# Nanobody mutations against a Desulfuromonadia ribonucleoside-diphosphate reductase

A glutamate stood out on a helix of the target, offering negative charge beside a nonpolar patch of alanine, valine and leucine. The target was ribonucleoside-diphosphate reductase from Desulfuromonadia, possibly a single domain of it. All structures and binding effects here were inferred by computation, and none was observed.

Target: MTERKRPAALRGTTVALETNCGKLYVTVNRDPDTGLPVEVFCRFGKAGGCGSAVMDGLTRMITRGLLSGMDPQVVVRDLAGISCHLGAATCLDALAEAVALALDEGKGEDRCP

Starting nanobody: QVQLVESGGGSVQAGGSLRLSCAASGSTFRIFKLGWFRQAPGKEREGVAALYRSIDVSYYADSVKGRFTVSLDNAKNTVYLQMNSLKPEDTALYYCAASVVIILSPGHRERYVYWGQGTQVTVSA

Structure prediction before any mutation:
Amino acid sequence: MTERKRPAALRGTTVALETNCGKLYVTVNRDPDTGLPVEVFCRFGKAGGCGSAVMDGLTRMITRGLLSGMDPQVVVRDLAGISCHLGAATCLDALAEAVALALDEGKGEDRCP
Amino acid sequence: QVQLVESGGGSVQAGGSLRLSCAASGSTFRIFKLGWFRQAPGKEREGVAALYRSIDVSYYADSVKGRFTVSLDNAKNTVYLQMNSLKPEDTALYYCAASVVIILSPGHRERYVYWGQGTQVTVSA
């Protein structure tokens, strides 16, 4: 697979999700031609430590995968429901939900008159 | 809005099976994700299984993987939880919950906004 070039500007949605590690803001940008997620990044509401760096690295790798043809549903399947000692509301599960929301919203945007 | 009604709970011997149903009514087009939760006496409520409505993704708590299966009948707006190889530790009040597409509260997204009343599952040794 060849990584496609990212357009200079993309449309997307940012959602705020409560997690065991605080409020996480996840942005999912979509391909204007297909409506599918192609870029993901996130930020914690508070200044982050190592958790922020890990999530930044993860979202960069997800973005490269998406730009190289990875099915966005794989992101949801692999991350949904991941839990830790603090319970099921992890940053990973939140990331999965944000991608799933973008997949659902992308279906509607392709039908704008 | 959305109403959720669980059914199918009851008593069963260990090793047995039950199938829970959750019928959704009202503005069901808003439903984005459906989940099953349970709460045993003296414990916090925990997620058991969930599925996304528009994509083929479901997931499970580790304690039920391989034994429970969540499924959706879109025509009936009904989500099911097939529970096989039941153990006494599966005894709990089981709740159905729904998440919706639109986040109306600024500042955060509620993961699940609609909840059923629960259905009791009791597994005897």

Numbering ran sequentially along each chain, not by an antibody scheme. That glutamate, the target's Glu97, initially formed salt bridges with the binder's Lys33, Arg109 and Arg111. Each trial mutated the reference, meaning the best binder so far.

## Trial 1: tyrosine 52 to arginine, tyrosine 59 to serine, arginine 109 to serine

In CDR2, Tyr52 rested on target Val76 and Ala100, and Tyr59 on Ala80 and Gly81. In CDR3, Arg109 bonded to the target's Ala16 backbone and Glu97. The model expected binding to fall sharply. No reliable pose emerged, perhaps because two rings and a salt bridge were removed together.

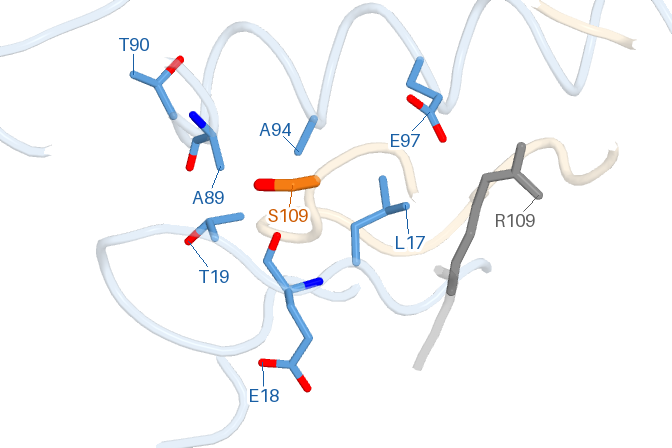
Arginine 109 to serine, overlaid on the earlier pose near target Leu17 and Glu97, with the old side chain gray, the new orange and target residues blue. In every panel, a dashed line is a polar contact in that particular model; the text goes by what most predictions agree on, which may be fewer bonds.

## Trial 2: phenylalanine 32 to tyrosine, isoleucine 55 to valine, serine 99 to glutamate, tyrosine 112 to lysine

Phe32 in CDR1 lay against target Glu97, Ala100, Leu101 and Asp104, and Ile55 against Gln73, Val76 and Leu103. Ser99 grazed target Glu97, while Tyr112 had no steady partner. These mutations greatly lowered predicted affinity relative to the reference. The pose was uncertain, though a new carboxylate near target Glu97 could have been repelled.

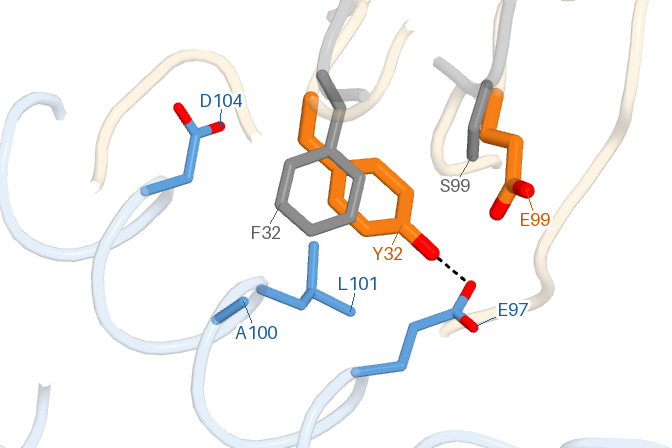
Phenylalanine 32 to tyrosine and serine 99 to glutamate, with target Glu97, Ala100, Leu101 and Asp104.

## Trial 3: phenylalanine 32 to glycine, arginine 111 to phenylalanine

Phe32 covered the helix around target Leu101, and the binder's Arg111 paired with target Asp93 and Glu97. The variant was predicted to associate far less readily than the reference. It could not be placed with confidence. Glycine offers no side chain for packing, and phenylalanine no charge, so either might have mattered.

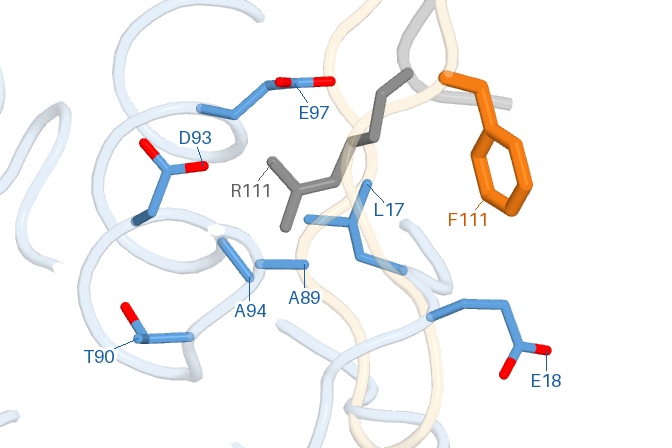
Arginine 111 to phenylalanine, overlaid on the earlier pose near target Asp93 and Glu97.

## Trial 4: valine 57 to tyrosine, tyrosine 59 to leucine, glycine 107 to leucine

Val57 touched target Val76 and Arg77, Tyr59 covered Ala80 and Gly81, and Gly107 brushed Ala16. The combination was a large predicted loss for binding. Without a dependable pose, crowding at positions 57 or 107 remained only a guess.

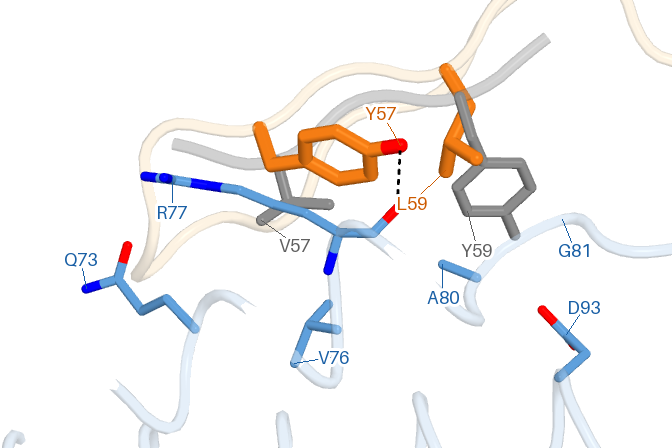
Valine 57 to tyrosine and tyrosine 59 to leucine, with target Val76, Arg77, Ala80 and Gly81.

## Trial 5: aspartate 56 to leucine, tyrosine 59 to leucine

Asp56 made backbone hydrogen bonds with target Gln73 and Arg77, and Tyr59 lay over Ala80 and Gly81. The model expected binding to fall. The pose shifted, Leu56 had no lasting contact, and Leu59 reached only target Ala80. A flat ring probably covers the exposed backbone at a glycine better than a branched chain does.

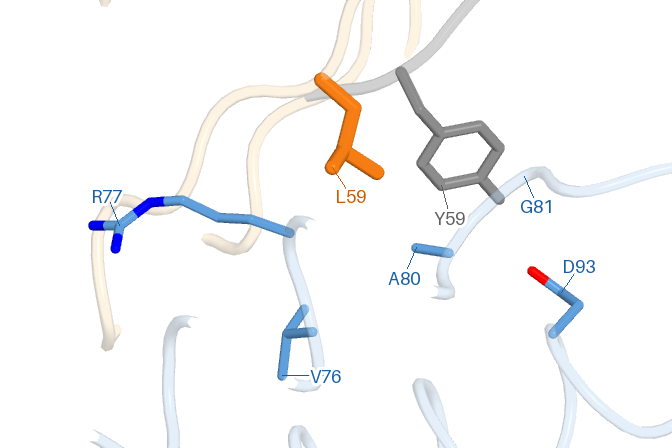
Tyrosine 59 to leucine, with target Ala80 and Gly81.

## Trial 6: phenylalanine 32 to leucine, isoleucine 55 to arginine, isoleucine 103 to phenylalanine, arginine 109 to lysine

Phe32 and Ile55 packed on the target's helices, Ile103 grazed its Val15, and Arg109 linked its Ala16 and Glu97. Against the reference, the mutations lowered predicted affinity. In a different pose, Phe103 met target Thr13 and Val15, but Leu32 and Arg55 disengaged and Lys109 only brushed target Asp110. The new strand contact apparently could not repay the lost helix packing.

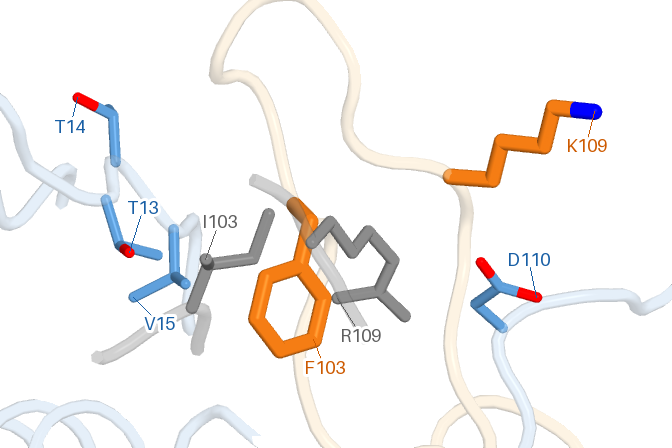
Arginine 109 to lysine and isoleucine 103 to phenylalanine, with the old binder overlaid on the new pose near target Thr13, Val15 and Asp110.

## Trial 7: phenylalanine 29 to aspartate, valine 100 to threonine, isoleucine 102 to threonine, isoleucine 103 to glycine

Of these residues, only Ile103 reached the target, lightly at Val15. The variant was predicted to associate about as readily as the reference, which was kept. No replacement made steady contact, and Arg109 slipped off target Leu17. These side chains probably contributed little in this pose.

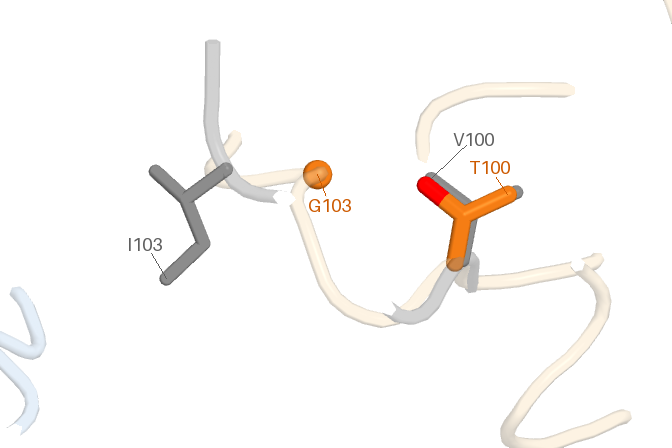
Isoleucine 103 to glycine and valine 100 to threonine, with the old binder overlaid on the new pose and no target residue close enough to draw.

## Trial 8: tyrosine 52 to tryptophan, aspartate 56 to asparagine

Tyr52 sat on target Val76 and Ala100, and Asp56 bonded to Gln73 and Arg77. The pair was roughly binding-neutral in the prediction and was not kept. Trp52 added target Ala80, but the pose shifted, Asn56 only skimmed its partners, and Phe32 left target Ala100 and Asp104. Gains and losses seemingly cancelled.

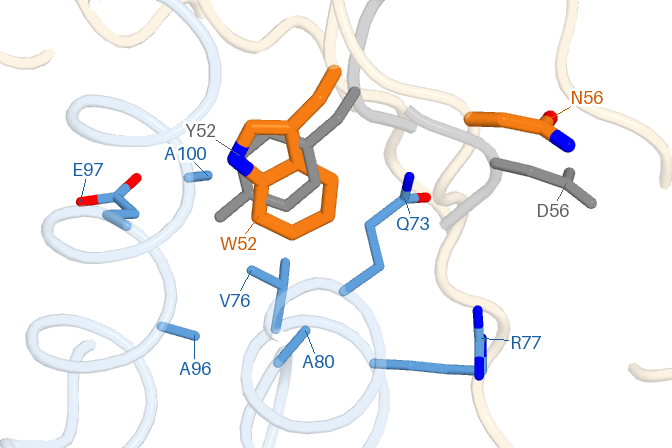
Tyrosine 52 to tryptophan and aspartate 56 to asparagine, with target Gln73, Val76, Arg77, Ala80 and Ala100.

## Trial 9: serine 54 to tyrosine, tyrosine 59 to phenylalanine, isoleucine 103 to proline

Ser54 hydrogen-bonded to target Asp104 and Lys107, Tyr59 covered Ala80 and Gly81, and Ile103 grazed Val15. The model expected binding to rise, and the variant became the reference. Tyr54 packed on the target's Arg111, Phe59 held the same patch without a hydroxyl, and Pro103 made no steady contact. Phe29 also reached target Cys112. An aromatic face against arginine was a plausible benefit, although no mutation was tested alone.

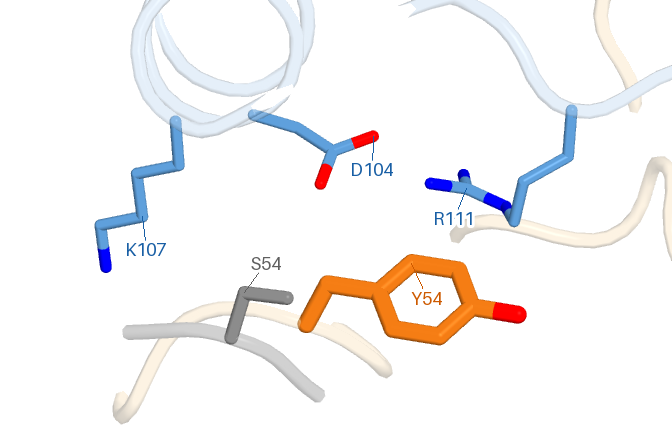
Serine 54 to tyrosine, with target Asp104, Lys107 and Arg111.

## Trial 10: tyrosine 52 to phenylalanine, valine 57 to isoleucine

Tyr52 now touched target Val76, Glu97 and Ala100, hydrogen-bonding to the Glu97 backbone. Val57 touched target Gln73, Val76 and Arg77. The pair raised predicted affinity over the reference and was carried forward. Phe52 gave up the hydrogen bond and added target Ala80, while Ile57 kept valine's partners. The largely nonpolar patch may have preferred a ring without a hydroxyl.

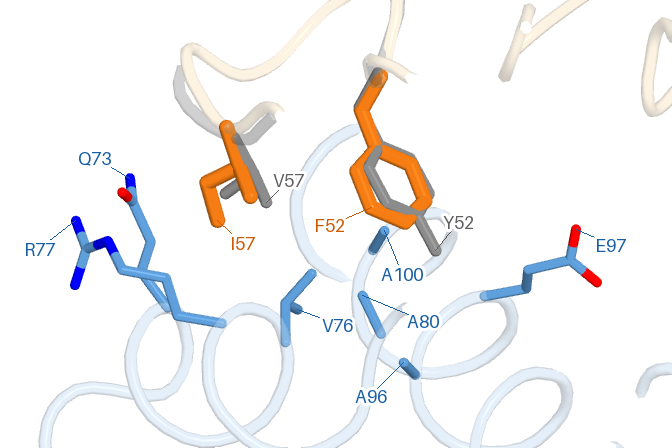
Tyrosine 52 to phenylalanine and valine 57 to isoleucine, with target Val76, Arg77, Ala80 and Ala100.

## Trial 11: phenylalanine 52 to glycine, isoleucine 57 to tyrosine, phenylalanine 59 to methionine, arginine 109 to threonine

The three CDR2 residues covered the target helix around Val76 and Ala80. Arg109 by now paired with the backbone of target Thr14 and Ala16 and formed a salt bridge with Glu105. The variant was predicted to associate much less readily than the reference. No trustworthy pose resulted, plausibly because both rings and a positive charge were gone.

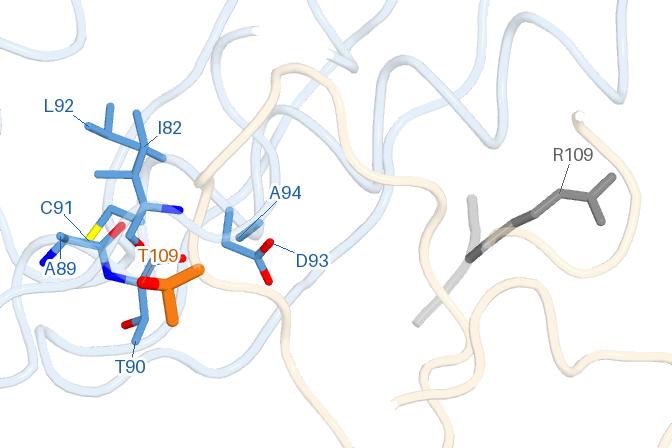
Arginine 109 to threonine, overlaid on the earlier pose, with target Thr90, Asp93 and Ala94.

## Trial 12: isoleucine 57 to valine, serine 58 to threonine, arginine 109 to lysine, tyrosine 112 to lysine

Ile57 touched target Gln73, Val76 and Arg77, and Arg109 held the target's strand and Glu105. Ser58 and Tyr112 lacked steady partners. The set was a predicted gain for binding and became the reference. Lys109 preserved the backbone bonds and salt bridge, Val57 let go of target Gln73, and Thr58 and Lys112 stayed free. Elsewhere, framework Arg45 gained a backbone bond with target Ala88, and the binder's Arg111 packed on Glu97. The benefit may therefore have been indirect.

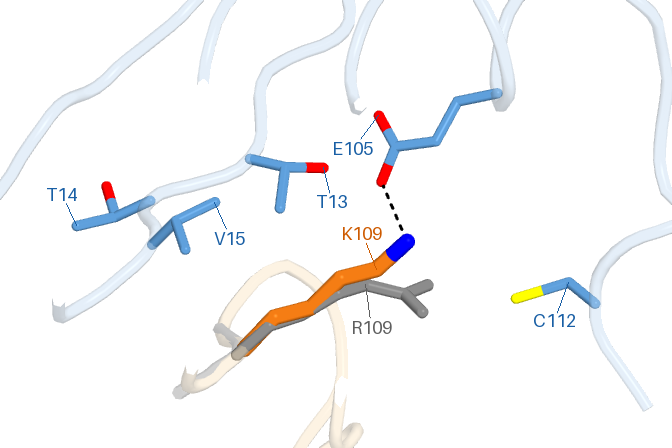
Arginine 109 to lysine, with target Thr13, Thr14, Val15 and Glu105.

## Trial 13: phenylalanine 32 to leucine, phenylalanine 52 to arginine, aspartate 56 to glutamate, valine 57 to isoleucine

Phe32 packed on target Glu97 and Leu101, and Phe52 on Val76, Ala80, Glu97 and Ala100. Asp56 and Val57 lay by target Arg77. The model expected binding to fall steeply. In a shifted pose, Leu32 made only glancing contact, Arg52 lost target Ala80, and Glu56 disengaged, while Ile57 matched valine's contacts. Losing both rings and putting charge on a nonpolar patch were the likely costs.

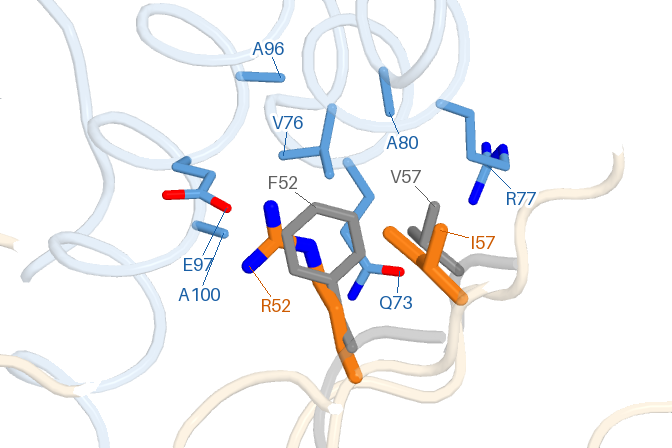
Phenylalanine 52 to arginine and valine 57 to isoleucine, with target Val76, Ala80, Glu97 and Ala100.

## Trial 14: phenylalanine 29 to leucine, lysine 33 to histidine, tyrosine 54 to asparagine, valine 101 to isoleucine

Phe29 touched target Pro113, Lys33 bridged Asp93 and Glu97, Tyr54 met Asp104, Lys107 and Arg111, and Val101 touched Leu101. The mutations lowered predicted affinity from the reference level. His33 lost the salt bridges, Asn54 lost the target's Arg111, and Leu29 came free, while Ile101 stayed in contact. Histidine, shorter and mostly uncharged, probably replaced lysine poorly.

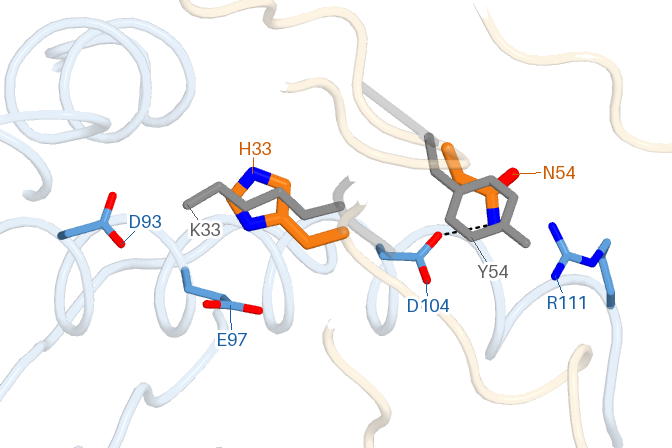
Tyrosine 54 to asparagine and lysine 33 to histidine, with target Asp93, Glu97, Asp104 and Arg111.

## Trial 15: phenylalanine 29 to leucine, phenylalanine 32 to tryptophan, glycine 107 to serine, glutamate 110 to methionine

Phe29 rested on target Pro113, and Phe32 on Glu97 and Leu101. Gly107 bonded to the target's Thr14 backbone, and Glu110 skimmed Val15 and Ala16. The variant was predicted to associate less readily than the reference. Trp32 added target Ala100 and Asp104, Ser107 kept the bond, and Met110 still grazed the strand. Apart from Leu29 leaving target Pro113, the contacts offered little explanation.

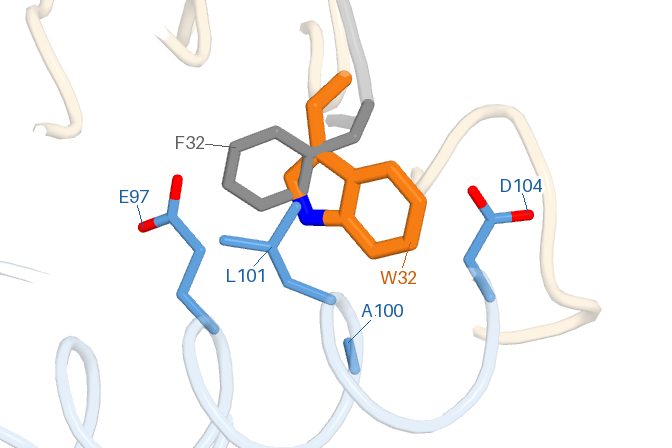
Phenylalanine 32 to tryptophan, with target Glu97, Ala100, Leu101 and Asp104.

## Trial 16: phenylalanine 29 to glutamate, arginine 111 to tyrosine

Phe29 touched target Pro113. The binder's Arg111 bonded to the backbone of target Ala16 and Glu18, packed on Leu17 and paired with Glu97. The mutations were a large predicted loss for binding. Glu29 had no steady partner. Tyr111 lost the bond to target Glu18 and offered Glu97 only a hydrogen bond. As in trial 3, an uncharged ring seemed a poor substitute for arginine.

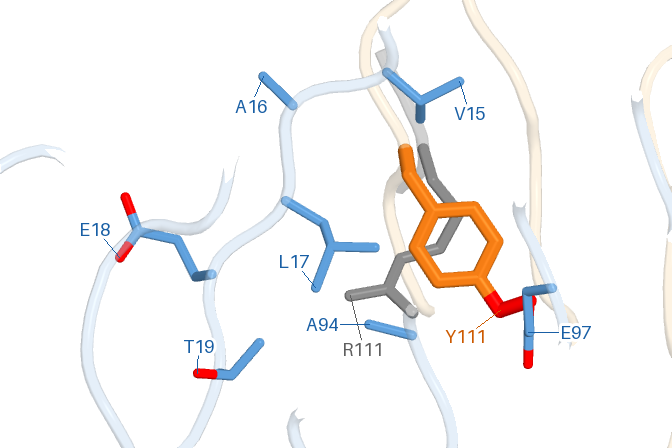
Arginine 111 to tyrosine, with target Ala16, Leu17, Glu18 and Glu97.

## Trial 17: lysine 33 to tyrosine, isoleucine 55 to phenylalanine

Lys33 paired with target Asp93 and Glu97, and Ile55 sat among Val76, Ala100 and Leu103. The model expected binding to drop sharply. Tyr33 still touched target Glu97, but the salt bridges vanished, echoing trial 14. Phe55 kept isoleucine's partners, yet its bulk may have disturbed its neighbours, since Tyr54 lost its bond to target Lys107 and Val57 left Val76.

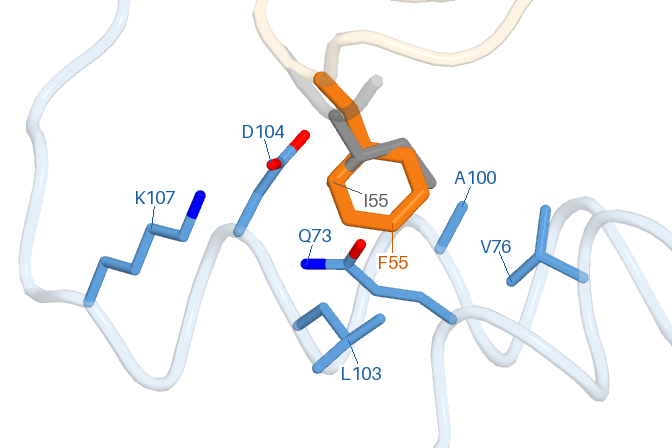
Isoleucine 55 to phenylalanine, with target Val76, Ala100 and Leu103.

## Trial 18: tyrosine 54 to aspartate, valine 57 to leucine

Tyr54 packed on target Asp104 and Arg111, and Val57 on Val76 and Arg77. With the reference as baseline, the pair lowered predicted affinity. Leu57 added target Gln73, but Asp54 lost the target's Arg111 and put like charge beside Asp104. Lost packing and repulsion probably outweighed a new salt bridge from the binder's Arg30 to target Asp104.

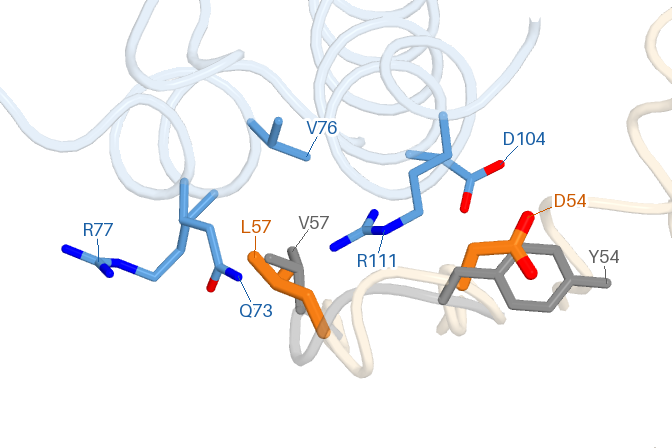
Tyrosine 54 to aspartate and valine 57 to leucine, with target Val76, Arg77, Asp104 and Arg111.

## The final design and the target's preferences

The trial 12 variant was best overall, with a confidently modelled interface and far stronger predicted binding than the start. It carried Phe52, Tyr54, Thr58, Phe59, Pro103, Lys109 and Lys112, with position 57 back at valine.

Final nanobody: QVQLVESGGGSVQAGGSLRLSCAASGSTFRIFKLGWFRQAPGKEREGVAALFRYIDVTFYADSVKGRFTVSLDNAKNTVYLQMNSLKPEDTALYYCAASVVIPLSPGHKERKVYWGQGTQVTVSA

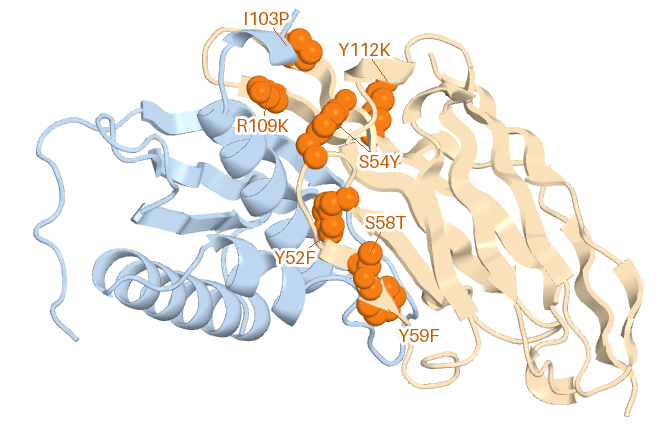
The final complex, with the target pale blue, the binder pale orange and side chains that differ from the start as orange spheres.

Mutations always came in groups, so preferences at single positions remained inferences. The predictions favored positive charge facing the target's acids: Lys33 at Asp93 and Glu97, the binder's Arg111 at Glu97, and lysine or arginine at 109 beside Glu105. They also favored CDR3 backbone pairing with target Thr14 and Ala16, supported by framework contacts at target Leu86 and Ala88.

On the helices, they favored phenylalanine at 32, 52 and 59, covering target Leu101, Val76, Ala100, Ala80 and Gly81. Isoleucine suited 55, and valine or isoleucine suited 57. Toward the target's tail, Tyr54 met its Arg111 and Phe29 its Pro113.

The predictions argued against removing the charge at 33 or 111, replacing the rings at 32, 52 or 59 with nonaromatic residues, putting bulky rings at 55 or 57, and placing acids beside target Glu97 or Asp104.